Minibinder design against a Liquorilactobacillus satsumensis acetyltransferase

The target is an acetyltransferase from Liquorilactobacillus satsumensis.

Target sequence: MTTQDYQQAYALWESVPGMHLSSLDNSFAGIARVIAANPTLCLVAVAQGEVVATALGATDGRKGYLYHVAVAKKQRGQGLAKTLVHTITARLKHRKINKLGLFVVADNQAGQEFWVHQGFKERADIKYLDLDL

Starting binder: PIRISYGGGDSPDALLAAFARFYLSRMERFRGDAERLREIRARFSVELADGMRRPARRGSPAARRVYRLLERHIDAPDPGILEELRRAVRAVQ

Modelled complex:
Amino acid sequence: MTTQDYQQAYALWESVPGMHLSSLDNSFAGIARVIAANPTLCLVAVAQGEVVATALGATDGRKGYLYHVAVAKKQRGQGLAKTLVHTITARLKHRKINKLGLFVVADNQAGQEFWVHQGFKERADIKYLDLDL
Amino acid sequence: PIRISYGGGDSPDALLAAFARFYLSRMERFRGDAERLREIRARFSVELADGMRRPARRGSPAARRVYRLLERHIDAPDPGILEELRRAVRAVQ
């Protein structure tokens, strides 16, 4: 993904139920910083000049993270999300990153089941805390 | 067929052109909804100042023109300025 894909990626993210895009992390500048820091980990799938899937991979050198995994409704069921995530995983492994984490909203049961099927495990031994800066 | 794509670094010009295309797409999407467009422009005013000033300074004269046209249209929306902005974005590309 480059910033040239942002307009179409944003339209895709808006189409996903429960996607909250109002935070500054999801702003153009916020996503541009993620792409700039992670140039080989932020992926789009393109069909006939259109962005039909995204997956944003990131790392701080210690762990990997996934954001904005989304697939256009007409393209679902073809393994696109799995393909993008597998590509990110392979690149993170090449960089000696041994763990990949993500967040899924609590009321998104289908998303939780998808990630468990992909081999992700819920962490009951930690709490997530954040601070507005 | 479906192709997987990823990028390298963005130039200041490419970054500013992409930001302007996003702005133009939001103006088109909500055409006729004056209140929502006002809210969108207020958000873009903040993002322009916080995130695009440095790219504009480091960019070409064409990129700086895109920045100024964005600033003008956000402050005082006008169909003529919007059309100038479309042309200016194409000139950066």

Binding was never measured; all structures and effects here are computed predictions.

The first step, D50E with G51D, is predicted to help binding. In the binder's second helix, Asp51 rests against target Ala29 and forms a salt bridge with target Arg33, where glycine had no steady contact. Position 50 has none before or after, so the new charge pair is the likelier cause. Both mutations enter the working design.

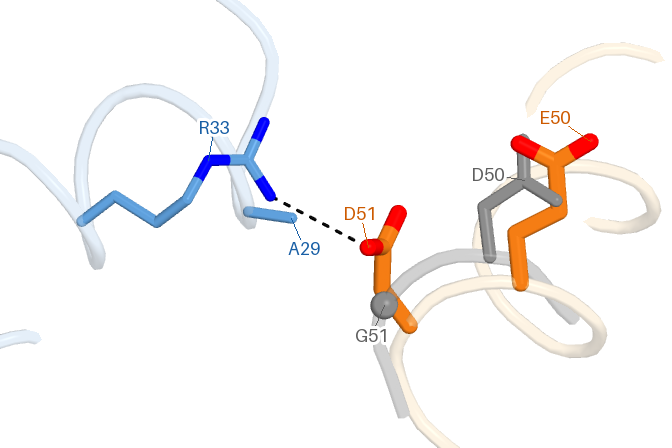
G51D and D50E near target Ala29 and Arg33, with old side chains gray, new ones orange and target residues blue. Throughout, dashed lines are the polar contacts of just the one model drawn; a bond that most other predictions lack is treated as absent in the text.

The L15Y and F22L variant is expected to bind far more weakly than the working design. In the binder's first helix, Leu15 lies against target Thr3 and Phe28, and Phe22 against target Tyr6, Gln7 and Tyr10. The variant cannot be placed reliably, so its contacts offer no explanation.

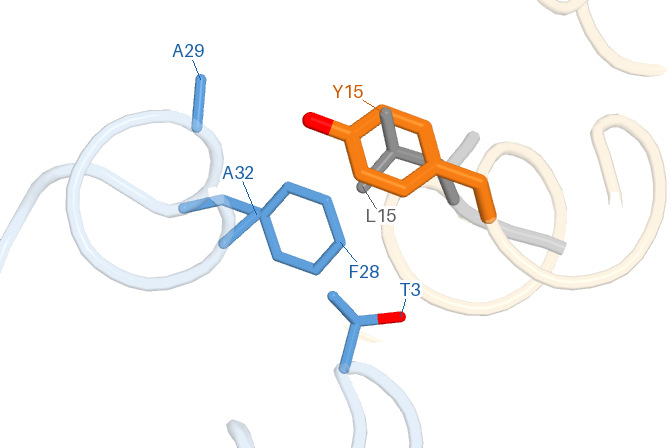
L15Y with target Thr3, Phe28, Ala29 and Ala32.

Relative to the working design, Y6F with L15I is predicted to bind about the same. Binder Phe6, in the loop after the strand, touches target Thr40, Leu43 and Arg91 as tyrosine did, suggesting the hydroxyl is dispensable. Binder Ile15 keeps target Phe28 but leaves Thr3. Neither mutation is kept.

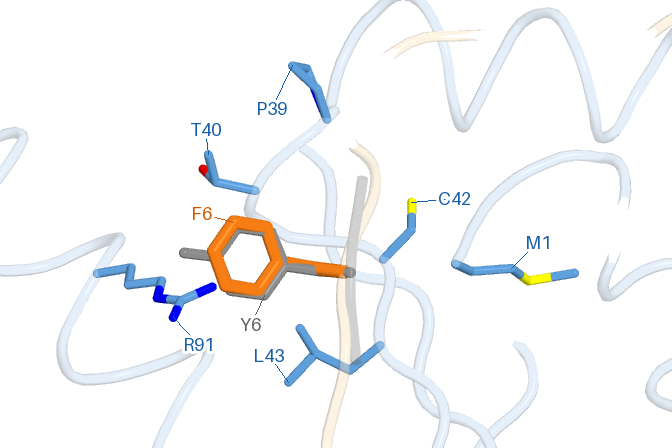
Y6F with target Thr40, Leu43 and Arg91.

For this binder, I2F with R26K is predicted to hinder binding severely. Near the binder's N-terminus, Phe2 keeps the contact with target Leu80 and adds Ala47. In the first helix, Lys26 retains the salt bridge to target Glu14 but loses arginine's contact with target Tyr10. Either mutation could be responsible.

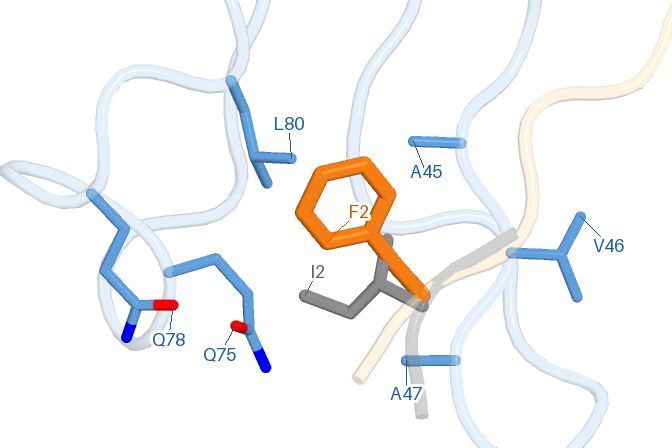
I2F with target Ala47 and Leu80.

The G8M and L15W variant is expected to bind more weakly than the working design. Binder loop position 8 only grazes the target either way, while Trp15 keeps target Thr3 and Phe28 and also reaches Ala32. The contacts do not explain the decline, though the loop may need glycine's flexibility.

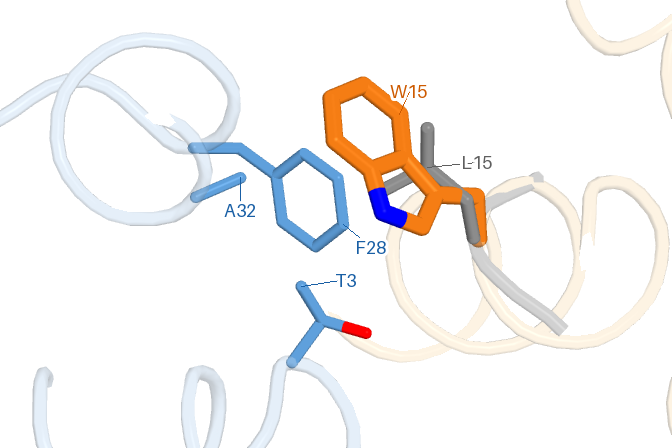
L15W with target Thr3, Phe28 and Ala32.

Compared with the working design, S5R with L15I is predicted to bind better. Position 5 lies in the binder's strand, which pairs with a target strand. Arg5 keeps the backbone hydrogen bond to target Val44 and loses the one to Met1, but now lies against Val44 and forms a salt bridge with target Asp5. Ile15 again touches only target Phe28 and was earlier part of a neutral pair, so arginine is the more plausible source of the gain. Both are carried forward.

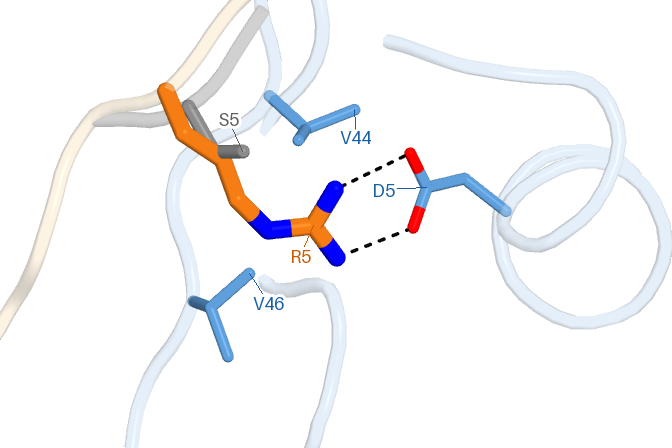
S5R with target Asp5, Val44 and Val46.

R5K with R21S is predicted to be roughly binding-neutral. Binder Lys5 preserves the contacts with target Asp5 and Val44, as suits another long, positive side chain. In the first helix, Ser21 gives up arginine's hydrogen bond to target Gln4, apparently at little cost. The working design stays as it is.

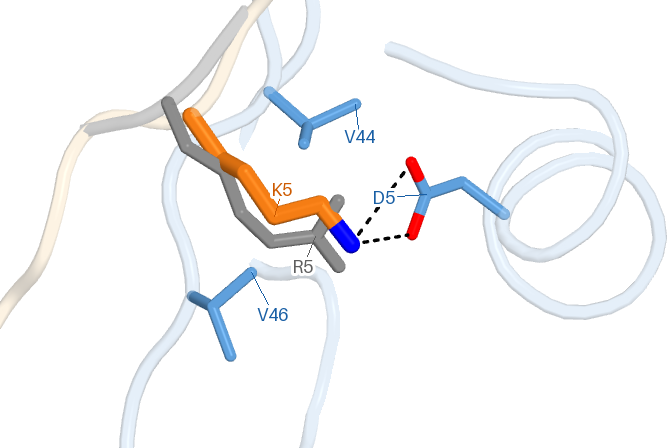
R5K with target Asp5, Val44 and Val46.

The Y6R and F22Y variant is expected to show much weaker binding than the working design. Binder Arg6 loses target Leu43 and brings a positive charge close to target Arg91, where repulsion is likely. Binder Tyr22 still touches target Tyr6 and Gln7 but no longer Tyr10, so both mutations may contribute.

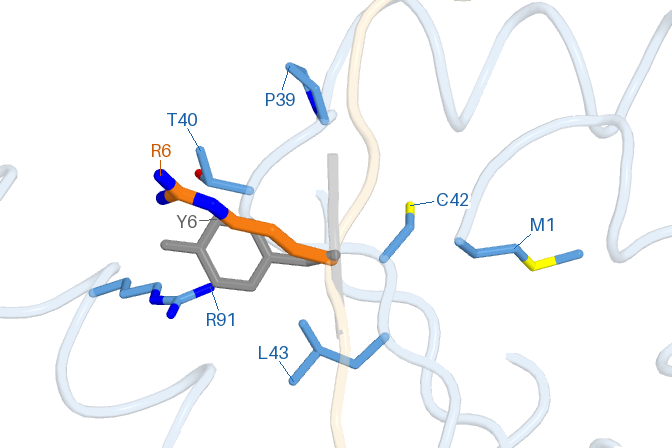
Y6R with target Thr40, Leu43 and Arg91.

Relative to the working design, the combination of R5Y, A18H, F22N and Q93M is computed to bind far worse. Binder Tyr5 trades the salt bridge with target Asp5 for a hydrogen bond, and the small, polar Asn22 keeps only target Tyr6 of its three partners. Binder His18 adds hydrogen bonds to target Thr3 and Gln4, but Ala14 and Ile15 in the same helix lose their contacts, hinting at a shift. Binder position 93 stays off the interface.

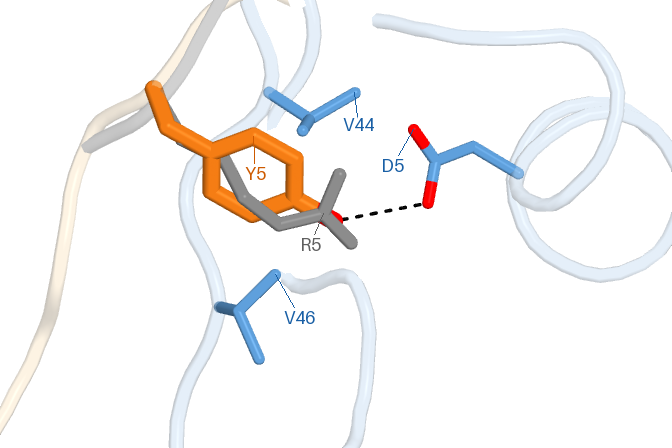
R5Y with target Asp5, Val44 and Val46.

For this binder, S25T with E47R is predicted to hinder binding greatly. Ser25 in the first helix touches target Gln7, and Glu47 in the second hydrogen-bonds to target Ser27 and the backbone of Ala29. The variant has no dependable modelled position. Arginine may be unable to replace the carboxylate as a hydrogen-bond acceptor, but threonine could also be at fault.

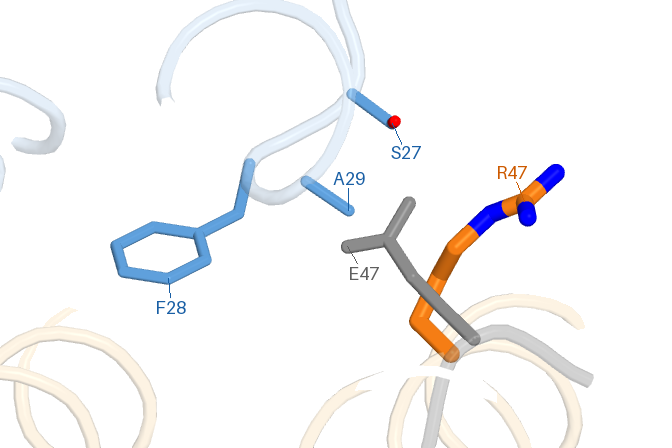
E47R with target Ser27, Phe28 and Ala29.

The R5S and D10N variant is expected to bind more weakly than the working design. Binder Ser5 gives up the salt bridge to target Asp5. In the loop before the first helix, binder Asp10 touches target Thr2 and hydrogen-bonds to both the backbone and side chain of Thr3, whereas neutral Asn10 makes only glancing contact. Both losses could matter.

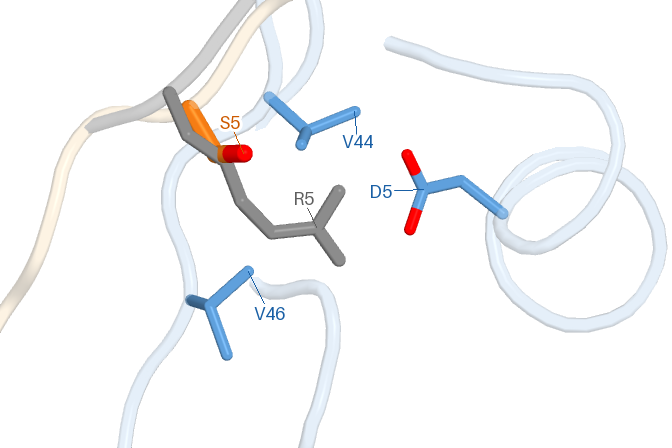
R5S with target Asp5, Val44 and Val46.

Against the working design, D10E with R26K is predicted to bind much worse. Binder Glu10 keeps aspartate's contacts, although nearby Gly7 loses its backbone bond to target Pro39. Binder Lys26 loses the salt bridge to target Glu14. R26K has now featured in two large predicted drops, which casts suspicion on it without isolating it.

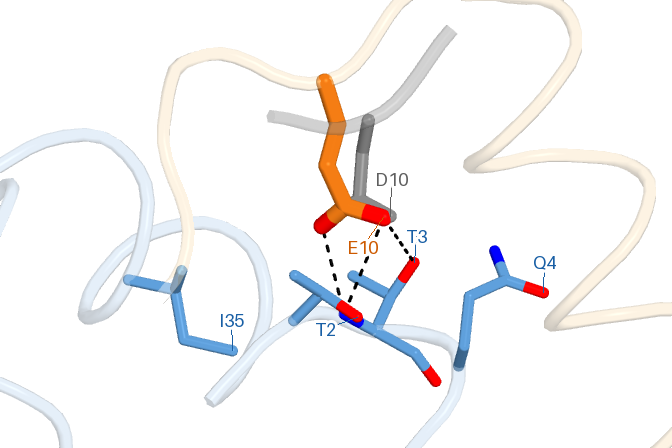
D10E with target Thr2, Thr3, Gln4 and Ile35.

Together, I2F, Y6E, A14S and R64Q are predicted to help binding. Binder Glu6 gives up target Leu43 but forms a salt bridge with target Arg91, and both it and binder Arg5 gain backbone bonds to target Met1. Binder Phe2 still touches target Leu80, Ser14 keeps the backbone bond to target Gln4, and position 64 in the third helix has no steady contact. Charge pairing at position 6 is the likeliest explanation, consistent with the poor showing of arginine there. All four join the working design.

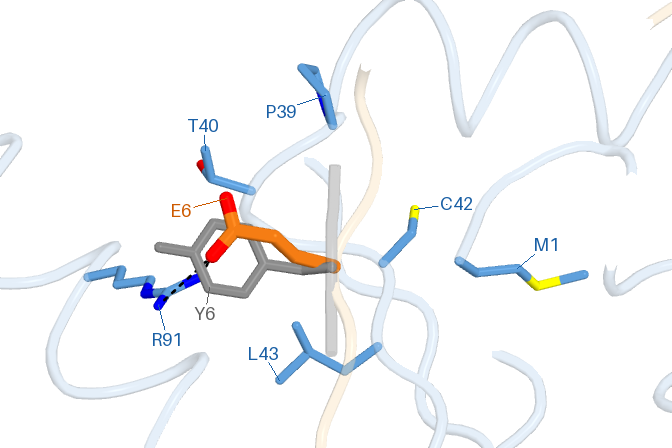
Y6E with target Met1, Thr40, Leu43 and Arg91.

The variant with P1L, I15L, A18Y and F22K is expected to bind far more weakly than the working design. Binder Pro1 hardly meets the target, and leucine has served at position 15 before. That points toward Ala18, which sits against target Thr3, Gln4 and Phe28, and Phe22, whose ring gives way to a charge. No trustworthy complex emerges to confirm this.

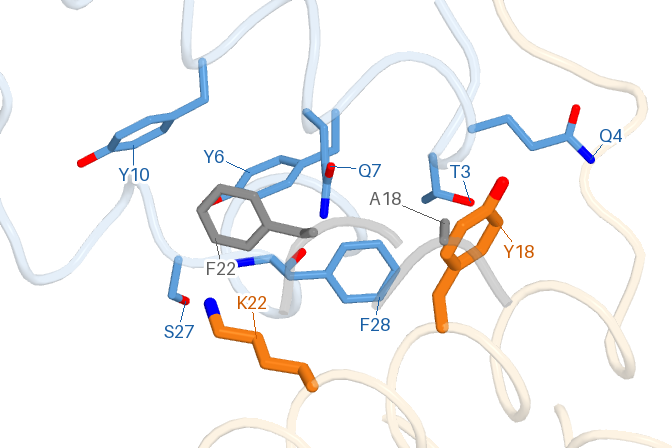
A18Y and F22K with target Thr3, Gln4, Tyr6, Gln7, Tyr10 and Phe28.

Relative to the working design, the set E6P, F19L, S25A and D51A is computed to bind far worse. Binder Pro6 and Ala51 remove the salt bridges to target Arg91 and Arg33, plausibly the main cost. Binder Leu19 and Ala25 keep their respective contacts with target Phe28 and Gln7, while binder Met52 slips off Phe28.

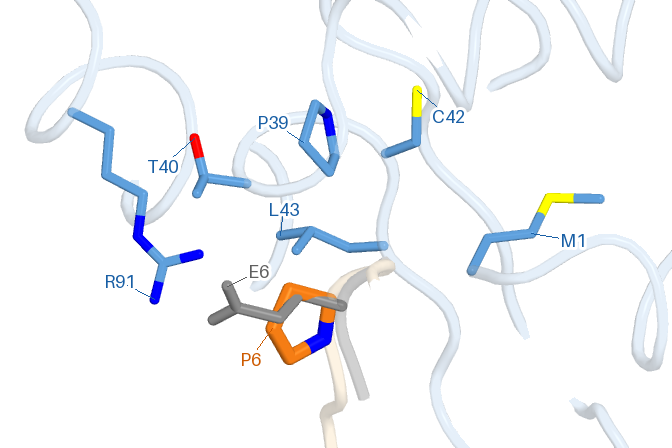
E6P with target Met1, Thr40 and Arg91.

For this binder, R3E, D10K, D51P and M52F together are predicted to hinder binding badly. Lys10 loses the hydrogen bonds to target Thr3, and Pro51 loses the bridge to target Arg33 and may distort its helix. Binder Glu3 keeps the backbone bond to target Val46 and Phe52 stays on target Phe28, but the unchanged Arg5 no longer pairs with target Asp5. The damage may well be shared.

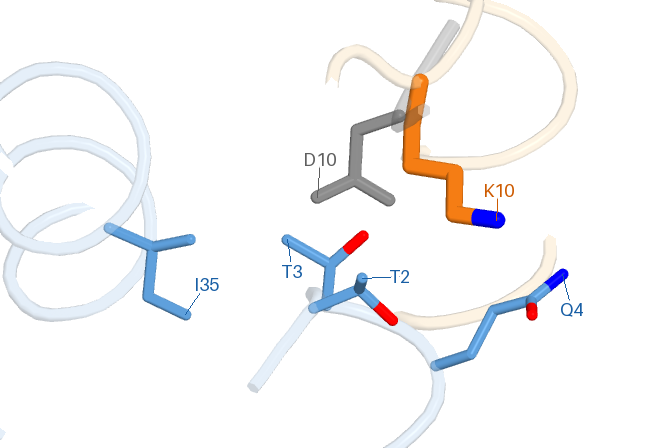
D10K with target Thr2, Thr3, Gln4 and Ile35.

The E6D and D10S variant is expected to show weaker binding than the working design. Binder Asp6 still pairs with target Arg91, though binder Arg5 loses its backbone bond to target Met1. Binder Ser10 merely brushes target Thr2 and Thr3, so its missing hydrogen bonds seem the likelier cause.

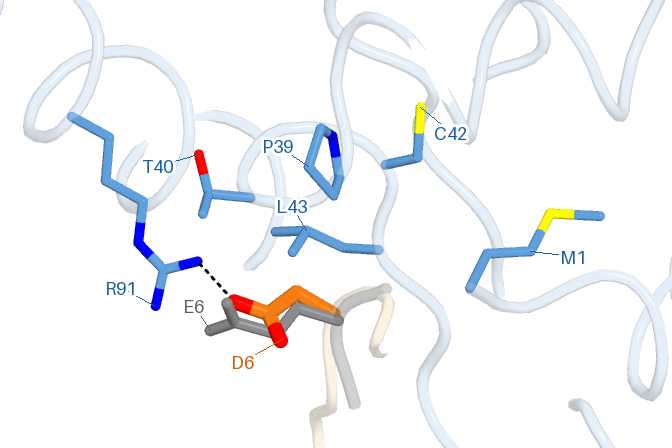
E6D with target Met1, Thr40 and Arg91.

Compared with the working design, A18Y with F22Y is predicted to bind worse. Binder Tyr18 keeps alanine's partners, but Tyr22 again misses target Tyr10. Binder Ser14 and Arg21 lose their bonds to target Gln4, and Ile15 leaves target Phe28. Despite new hydrogen bonds from binder Ser25 and Glu47, the bulkier side chains may unseat the first helix.

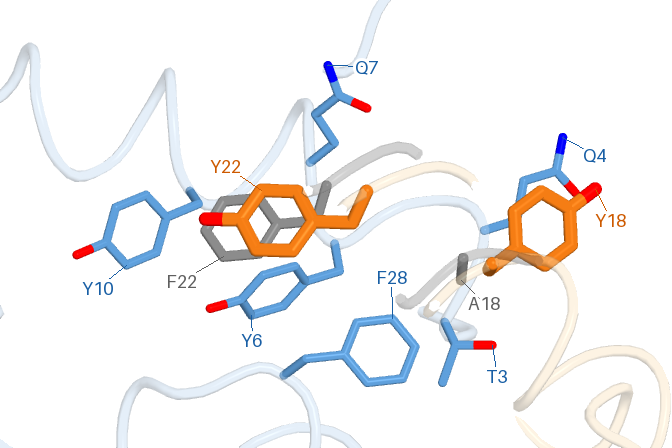
A18Y and F22Y with target Thr3, Gln4, Tyr6, Gln7, Tyr10 and Phe28.

The best design overall carries I2F, S5R, Y6E, A14S, L15I, D50E, G51D and R64Q. It has a confidently modelled interface and is predicted to bind far better than the starting binder.

Final binder: PFRIREGGGDSPDSILAAFARFYLSRMERFRGDAERLREIRARFSVELAEDMRRPARRGSPAAQRVYRLLERHIDAPDPGILEELRRAVRAVQ

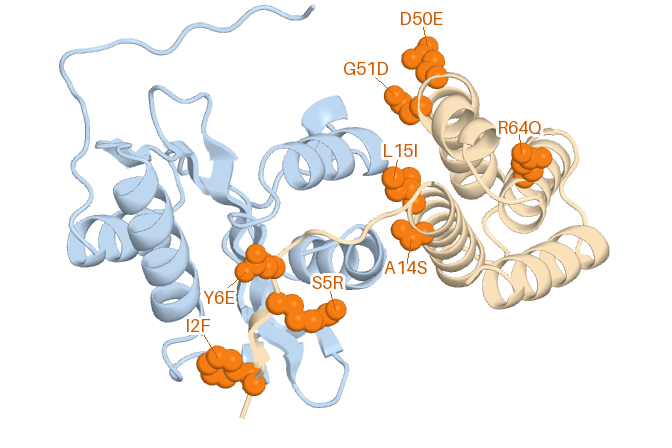
The final complex, with the target pale blue, the binder pale orange and side chains that differ from the start as orange spheres.

The predictions favor a binder strand paired with target Val44 and Val46, with hydrophobic residues at binder positions 2 and 4 against target Leu80 and Leu84. They also favor complementary charges: arginine or lysine at 5 for target Asp5, glutamate at 6 for Arg91, arginine at 26 and 29 for Glu14, and aspartate at 51 for Arg33. Binder Asp10 and Glu47 supply hydrogen bonds to target Thr3 and the backbone around Phe28. On the helices, the preferred pattern is Phe22 against target Tyr6, Gln7 and Tyr10, a small residue at 18, and hydrophobic residues at 15, 19 and 52 around target Phe28.

The predictions disfavor a positive charge at binder position 6 or 47, lysine at 26, bulky rings at 15 or 18, and replacing Asp10, Phe22 or Asp51. Every step changes more than one residue, so each of these preferences is an inference.